User: The target is a bacterial asparaginase: MDKSISIFVTGGTFDKEYDEINGQLYFKETHLQEILKLGRCTVPVEIDTLMMIDSLQMTPHHRSRIVDACRTCRHHRIIITHGTDTMVDTAKVLAEAGMDKTIILTGAMIPYKFGSSDGLFNMGCSLSFVQTLPPGVYVAMNGRYFSWDKVRKNRITGIFEEI
The starting minibinder is: GYVERVDRIARAAVETDDPKELRRAATRFLFLFVKAGGYPNALASSAETAELVNRMYSAVRANDFEEFKRVAREWLEARARE

Computed backbone of the complex, before any changes:
């Protein structure tokens, strides 16, 4: 029984850092290894950085690359770290591809490096959900999971909620 | 409170033509948003202004400082109607 988890990194607020010299946010590297180590994760995980892009800048081509990665992945348990603004758009594209896999999209509202980030919490939940949910595409945010077609980001609160 | 701090940040952003000053305003907004816990409505006076906070944060994350300035202007206009 293959219990390994693939984590695909696409960027988003989770991996942004603040550049004090230039006064802006930027992508340097994924912090996912640090998060797994901090959580003392013992589940076999393979991490692959597909891209480092803000989700508002994603094109259909970027989303197609994510689909291709998931389709060719040998593991049936997949977590995708993704920007929250268009996370549901990518979830829809993945669901329409019709894969027999459990795919979780997650991210953060606050960058991991800021110390008050929700990223560690969301990743912990995602690790649990990907091991327990049936095949399908889900969003895992804010301590909850949602089917890809029953979720929205509430722009007033910044919280994901069922529709 | 937080709403008045956003007012000051937005005014600074709208009133400057200096890219460094615009980035400083955006930085102040970023840290205020994080301090407030990352909830747009924690910085807002209404649903309209909460959505503007969300858009300002999106602009800062994308390093789109001209968009940040445009949304800051919308913030001030919305606040003036209150």
């Amino acid at each position: 029984m293959d219990k390994s988890i693939s984590i695909f990194v696409t960027g988003g607020t989770f991996d942004k850092e603040y550049d004090e010299i230039n006064g802006q946010l930027y992508f340097k590297e994924t912090h996912l290894q640090e998060i797994l180590k901090l959580g003392r994760c013992t589940v076999p995980v393979e991490i692959d950085t597909l891209m480092m892009i803000d989700s508002l800048q994603m094109t259909p081509h970027h989303r197609s690359r994510i689909v291709d990665a998931c389709r060719t992945c040998r593991h049936h348990r997949i977590i995708i770290t993704h920007g929250t603004d268009t996370m549901v758009d990518t979830a829809k594209v993945l669901a329409e591809a019709g894969m027999d896999k459990t795919i979780i999209l997650t991210g953060a509202m606050i960058p991991y490096k800021f110390g008050s980030s929700d990223g560690l919490f969301n990743m912990g939940c995602s690790l649990s959900f990907v091991q327990t949910l049936p095949p399908g595409v889900y969003v895992a945010m804010n301590g909850r999971y949602f089917s890809w077609d029953k979720v929205r980001k509430n722009r007033i609160t910044g919280i994901f909620e069922e529709i | 409170g937080y709403v008045e701090r956003v007012d000051r940040i937005a005014r600074a952003a709208v009133e400057t033509d200096d890219p460094k000053e615009l980035r400083r305003a955006a930085t102040r907004f970023l840290f205020l948003f994080v301090k407030a816990g990352g909830y747009p409505n924690a910085l807002a006076s209404s649903a309209e202004t909460a959505e503007l906070v969300n858009r300002m944060y999106s602009a800062v994350r994308a390093n789109d400082f001209e968009e940040f300035k445009r949304v800051a202007r919308e913030w001030l206009e919305a606040r003036a109607r209150e």
How does it sit?

Reply: Binder helix 2 lies against target Y18, L25, M109, I110 and F114. The following loop meets target I156 to I159, while helix 3 reaches target D85 and R155. All structures and binding outcomes here are computed estimates, and none has been measured.

User: Binder V34 packs against target I110 and F114, and S58 hydrogen-bonds to target D85. Is the effect of V34→L/S58→N on affinity positive, negative or null?

Reply: Negative, as predicted. L34 trades target I110 for P111, and N58 loses its hydrogen bond, touching target L56 instead. Binder L30, F33 and P40 also lose contacts, suggesting that the larger side chains unsettle the fit.

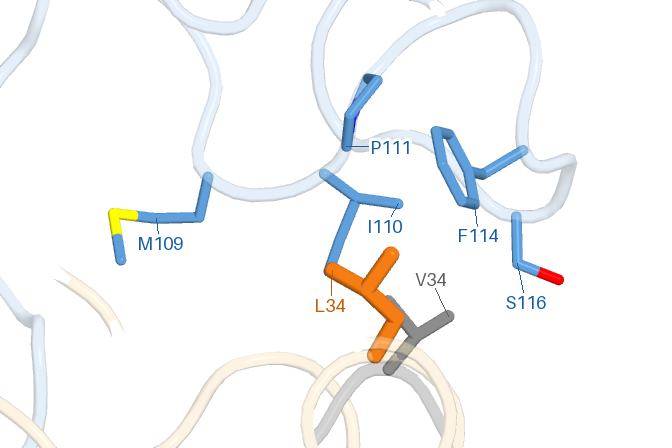
V34→L beside target I110, P111 and F114, with the old side chain gray, the new orange and target residues blue. The close-ups each come from a single predicted structure, whose polar contacts are dashed; some don't hold up in repeat predictions, and the text doesn't count them.

User: L30 nestles among target Y18, L25 and F114, and F65 touches target Q24. Is L30→R/F65→Y likely to make the binder stickier?

Reply: No, likely far less sticky, with no reliable binding pose. Burying a charge in that hydrophobic patch is a plausible cause, though Y65 may contribute.

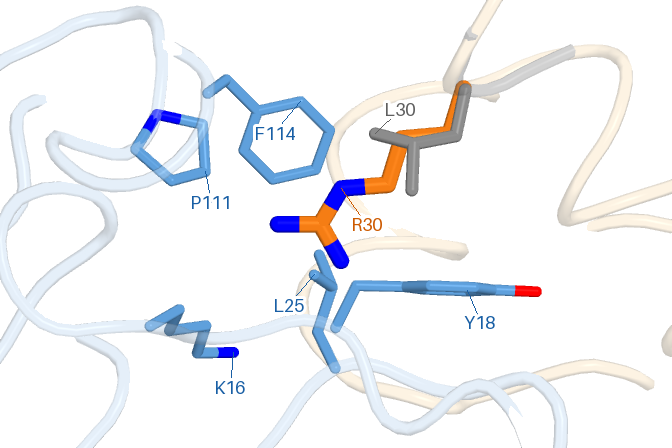
L30→R, overlaid on the earlier pose, near target Y18, L25 and F114.

User: N54 touches target R155, while Y57 packs against target M109 and hydrogen-bonds to its backbone. Does N54→S/Y57→K improve on the working design?

Reply: No, it is predicted to be a large step backward, leaving the pose uncertain. Lysine probably cannot replace tyrosine's combination of ring and hydroxyl, and serine has less reach than asparagine.

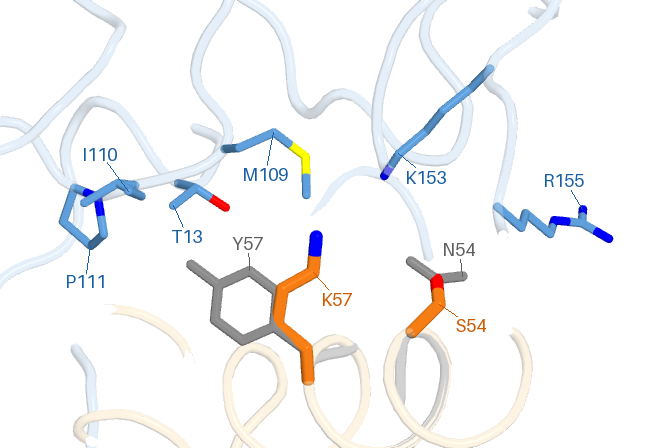
N54→S/Y57→K, overlaid on the earlier pose, near target M109 and R155.

User: F31 rests against target Y18 and F114, and G37 grazes target I110. How does F31→E/G37→N affect recognition?

Reply: Predicted recognition suffers. E31 makes no lasting contact, and N37 only brushes target I110 and S116. Lost aromatic packing is the likely cost.

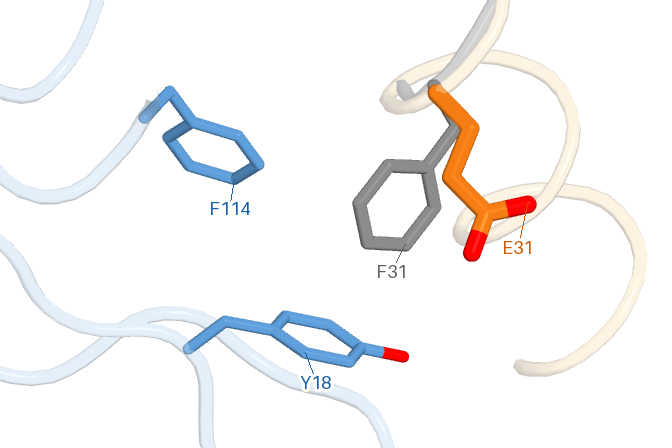
F31→E beside target Y18 and F114.

User: A47 and A50 both touch target I156, and L30 occupies its hydrophobic patch. Does L30→Q/A47→P/A50→G strengthen or weaken the complex?

Reply: It greatly weakens the modelled complex, and no convincing pose emerges. Glutamine brings polarity to the patch, while proline and glycine tend to destabilize helices, so any of these could be responsible.

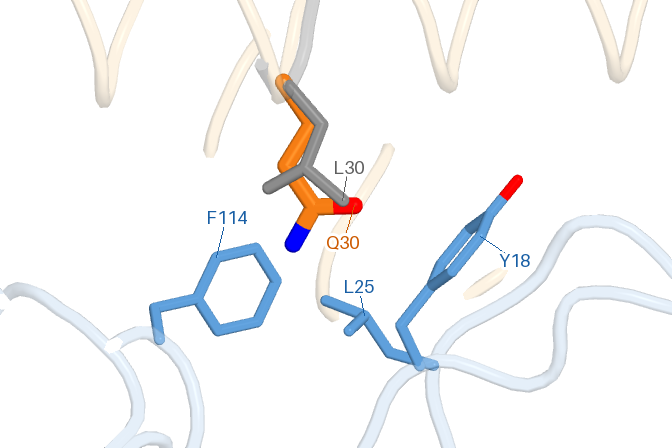
L30→Q, overlaid on the earlier pose, near target Y18, L25 and F114.

User: Y39 touches target I159. N41 packs against target I156 and T157, sharing a backbone hydrogen bond with I156. With those and L30 changed in L30→N/Y39→F/N41→D, is binding tightened or loosened?

Reply: Greatly loosened in the prediction, without a dependable pose. A polar residue at 30 is again suspect, although the loop mutations cannot be cleared.

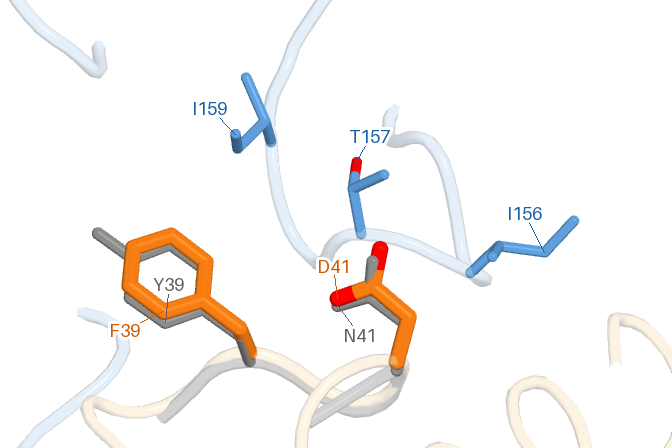
Y39→F/N41→D near target I156, T157 and I159.

User: A47 touches target I156, and N54 target R155. What is the effect of A47→D/N54→H on affinity?

Reply: The predicted effect is positive, and this mutant becomes the working design. H54 keeps the R155 contact, packs against target K153 and hydrogen-bonds to both K153 and target D85. D47 still touches I156, now joined by binder E51. Histidine can donate and accept hydrogen bonds, which may suit these oppositely charged neighbors.

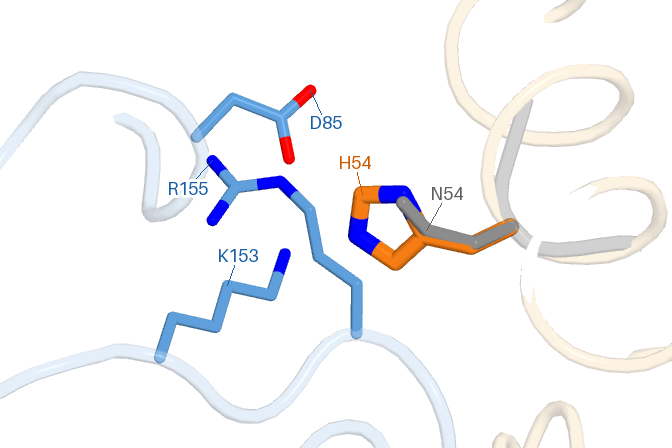
N54→H among target D85, K153 and R155.

User: Starting from those contacts, is D47→S/H54→N likely to make it stickier?

Reply: No, likely less sticky. S47 retains target I156, but N54 touches only target R155. Binder E51 loses I156, and binder R61 loses a salt bridge to target D54. This supports a role for histidine without isolating it.

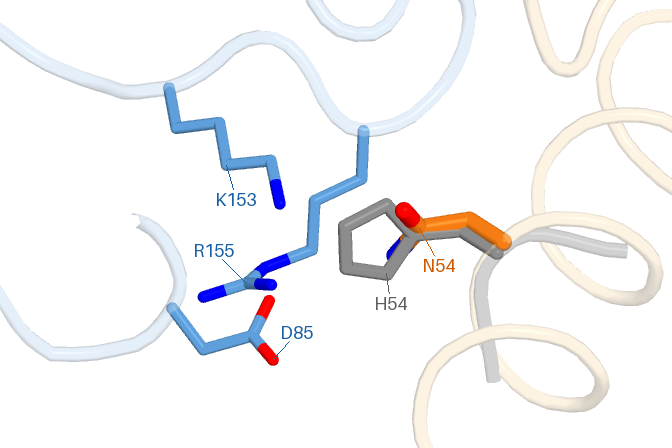
H54→N among target D85, K153 and R155.

User: L30 sits in the hydrophobic patch, and S58 bonds to target D85. Is L30→Y/S58→Y an improvement?

Reply: No, a large predicted step backward, with no trustworthy pose. Both positions may lack room for a bulky ring.

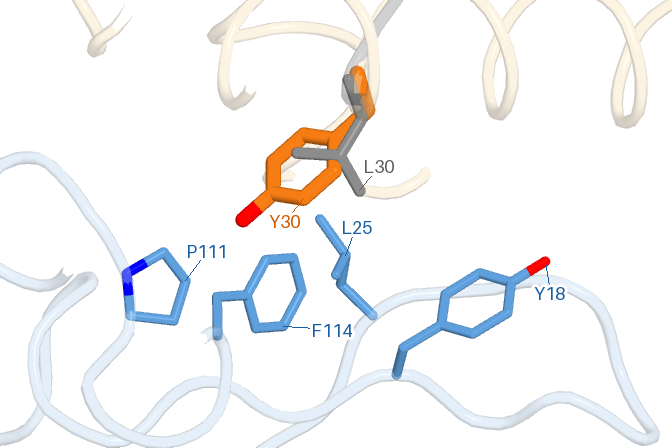
L30→Y near target Y18, L25, P111 and F114.

User: R23 hydrogen-bonds to the backbone of target N22, G37 skims target I110, and A50 touches target I156. What does R23→Q/G37→E/A50→M do to recognition?

Reply: Recognition is expected to suffer badly, and the pose is unresolved. Glutamine may fall short of N22, or the larger residues at 37 and 50 may crowd the interface.

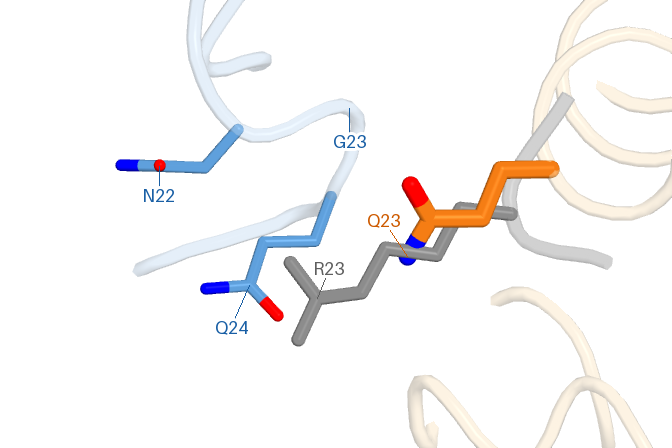
R23→Q near target N22, G23 and Q24.

User: L52 has no lasting contact, and A62's backbone bonds to target Q57. R61 hydrogen-bonds to target T13 and K16, touches L25, forms salt bridges with D54 and D85, and lies near K153. Does L52→A/R61→T/A62→K strengthen or weaken the complex?

Reply: It strengthens the predicted complex, and all three mutations carry forward. T61 keeps its backbone bond to target K16 and its packing against L25. K62 touches target D54 and L56, while A52 stays uninvolved. Relieving repulsion from target K153 may offset the lost salt bridges, but no single mutation can be credited.

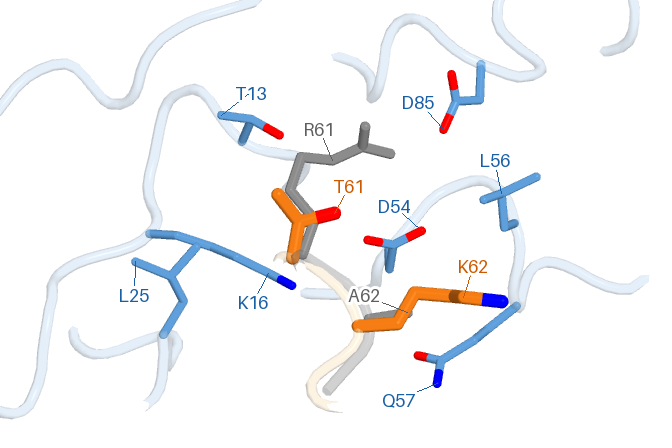
R61→T/A62→K near target K16, L25, D54, L56 and D85.

User: Y2 makes no steady contact, and K62 touches target D54 and L56. Does Y2→F/K62→A tighten or loosen binding?

Reply: Seemingly neither in the model, so the working design stays. F2 remains uninvolved, and A62 only grazes target K16, D54 and Q57. The lysine's packing appears dispensable.

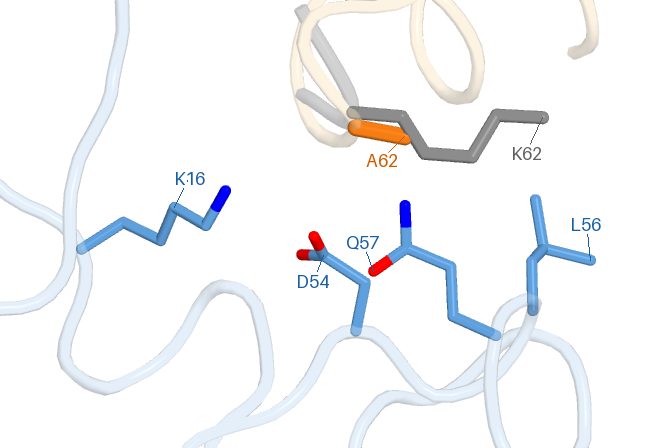
K62→A near target K16, D54, L56 and Q57.

User: A42, in the loop, has no steady contact, and K62 still touches target D54 and L56. What is the effect of A42→R/K62→A on affinity?

Reply: Positive by prediction, making this the working design. A62 again just brushes the target. Since K62→A brought no gain alongside Y2→F, R42 is the likelier contributor, but it makes no lasting contact, so the contacts do not explain the gain.

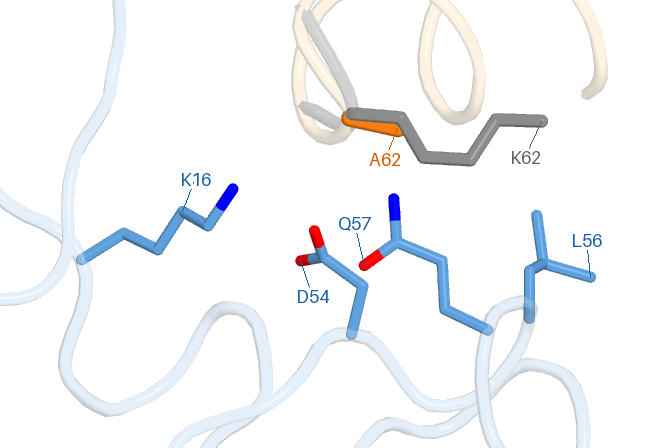
K62→A beside target K16, D54, L56 and Q57.

User: R23 bonds to target N22, and F31 touches target Y18 and F114. H54 now bonds to target K153 and packs against it and R155. Is R23→H/F31→L/H54→W likely to be stickier?

Reply: No, likely far less sticky. H23 loses its hydrogen bond, L31 loses Y18, and W54 exchanges K153 for target D85. Binder T27 gains a bond to target G23's backbone, but binder E51, Y57 and N63 lose packing. The damage is probably shared.

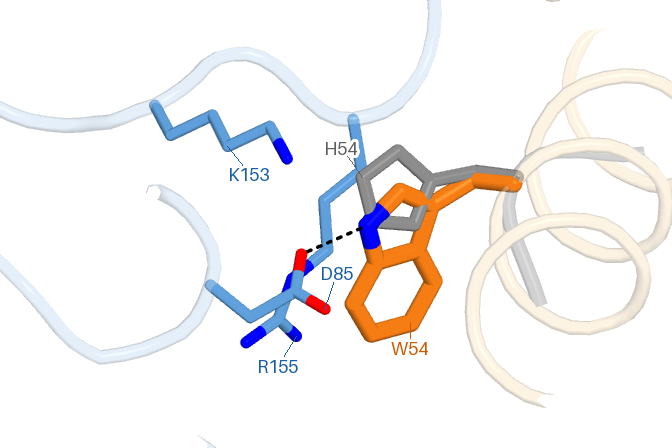
H54→W among target D85, K153 and R155.

User: N41 still holds target I156 and T157, while N63 touches target Q24 and bonds to the backbone of target L25. Does N41→L/N63→S improve on the working design?

Reply: No, a predicted step backward. S63 hydrogen-bonds to both Q24 and L25 but loses the packing. L41 keeps its packing but loses the backbone bond to I156, perhaps because the loop shifts.

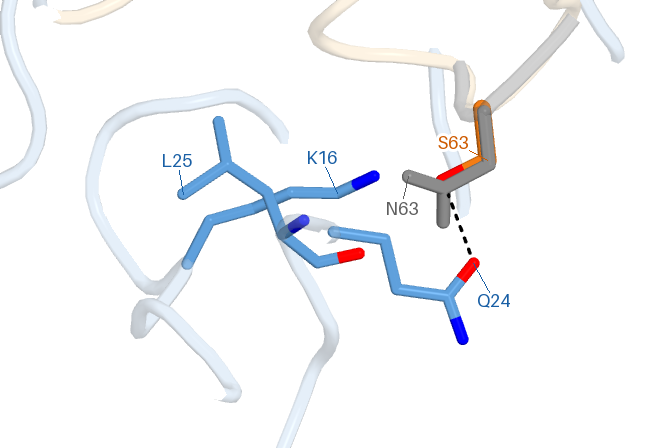
N63→S near target K16, Q24 and L25.

User: T27 touches target Y18, N41 holds target I156 and T157, and H54 engages target K153 and R155. How does T27→S/N41→R/H54→N affect recognition?

Reply: Modelled recognition suffers. S27 adds hydrogen bonds to target Y18 and G23's backbone, but R41 keeps only its backbone bond, and N54 loses K153. Those losses probably outweigh the additions.

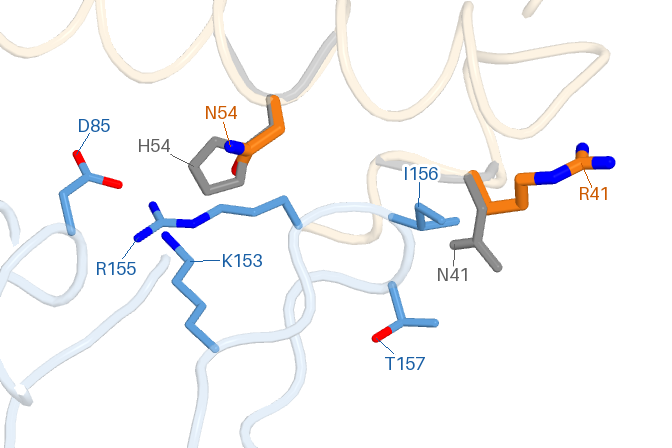
N41→R/H54→N near target K153, R155, I156 and T157.

User: Which design comes out best, and what does this target want?

Reply: The best carries A42→R/A47→D/L52→A/N54→H/R61→T. It has a confidently modelled interface and is predicted to bind far better than the start.
Its sequence is: GYVERVDRIARAAVETDDPKELRRAATRFLFLFVKAGGYPNRLASSDETAEAVHRMYSAVTANDFEEFKRVAREWLEARARE

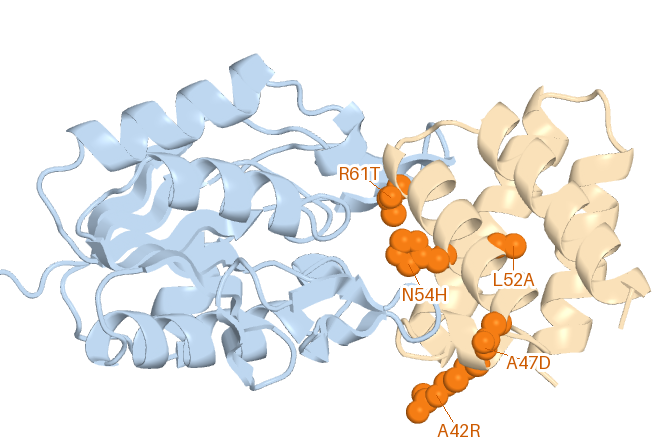
The final complex, with the target pale blue, the binder pale orange and side chains differing from the start as orange spheres.

The predictions favor hydrophobic binder residues against target Y18, L25, M109, I110 and F114: leucine at 30, aromatic rings at 31, 33 and 57, and compact valine at 34. Around target I156, they favor P40, a small A50, and N41, which combines packing with a backbone bond.

At the polar sites, they favor H54 against target K153 and R155, a small hydroxyl at 58 for target D85, and R23 and N63 for backbone bonds to the target. T61 and R42 belong to the better designs, though their individual roles are uncertain.

Because the mutations come in groups, the cautions are inferences too: avoid polar or bulky replacements at 30, charge at 31 or 57, larger residues at 58, and helix breakers in helix 3.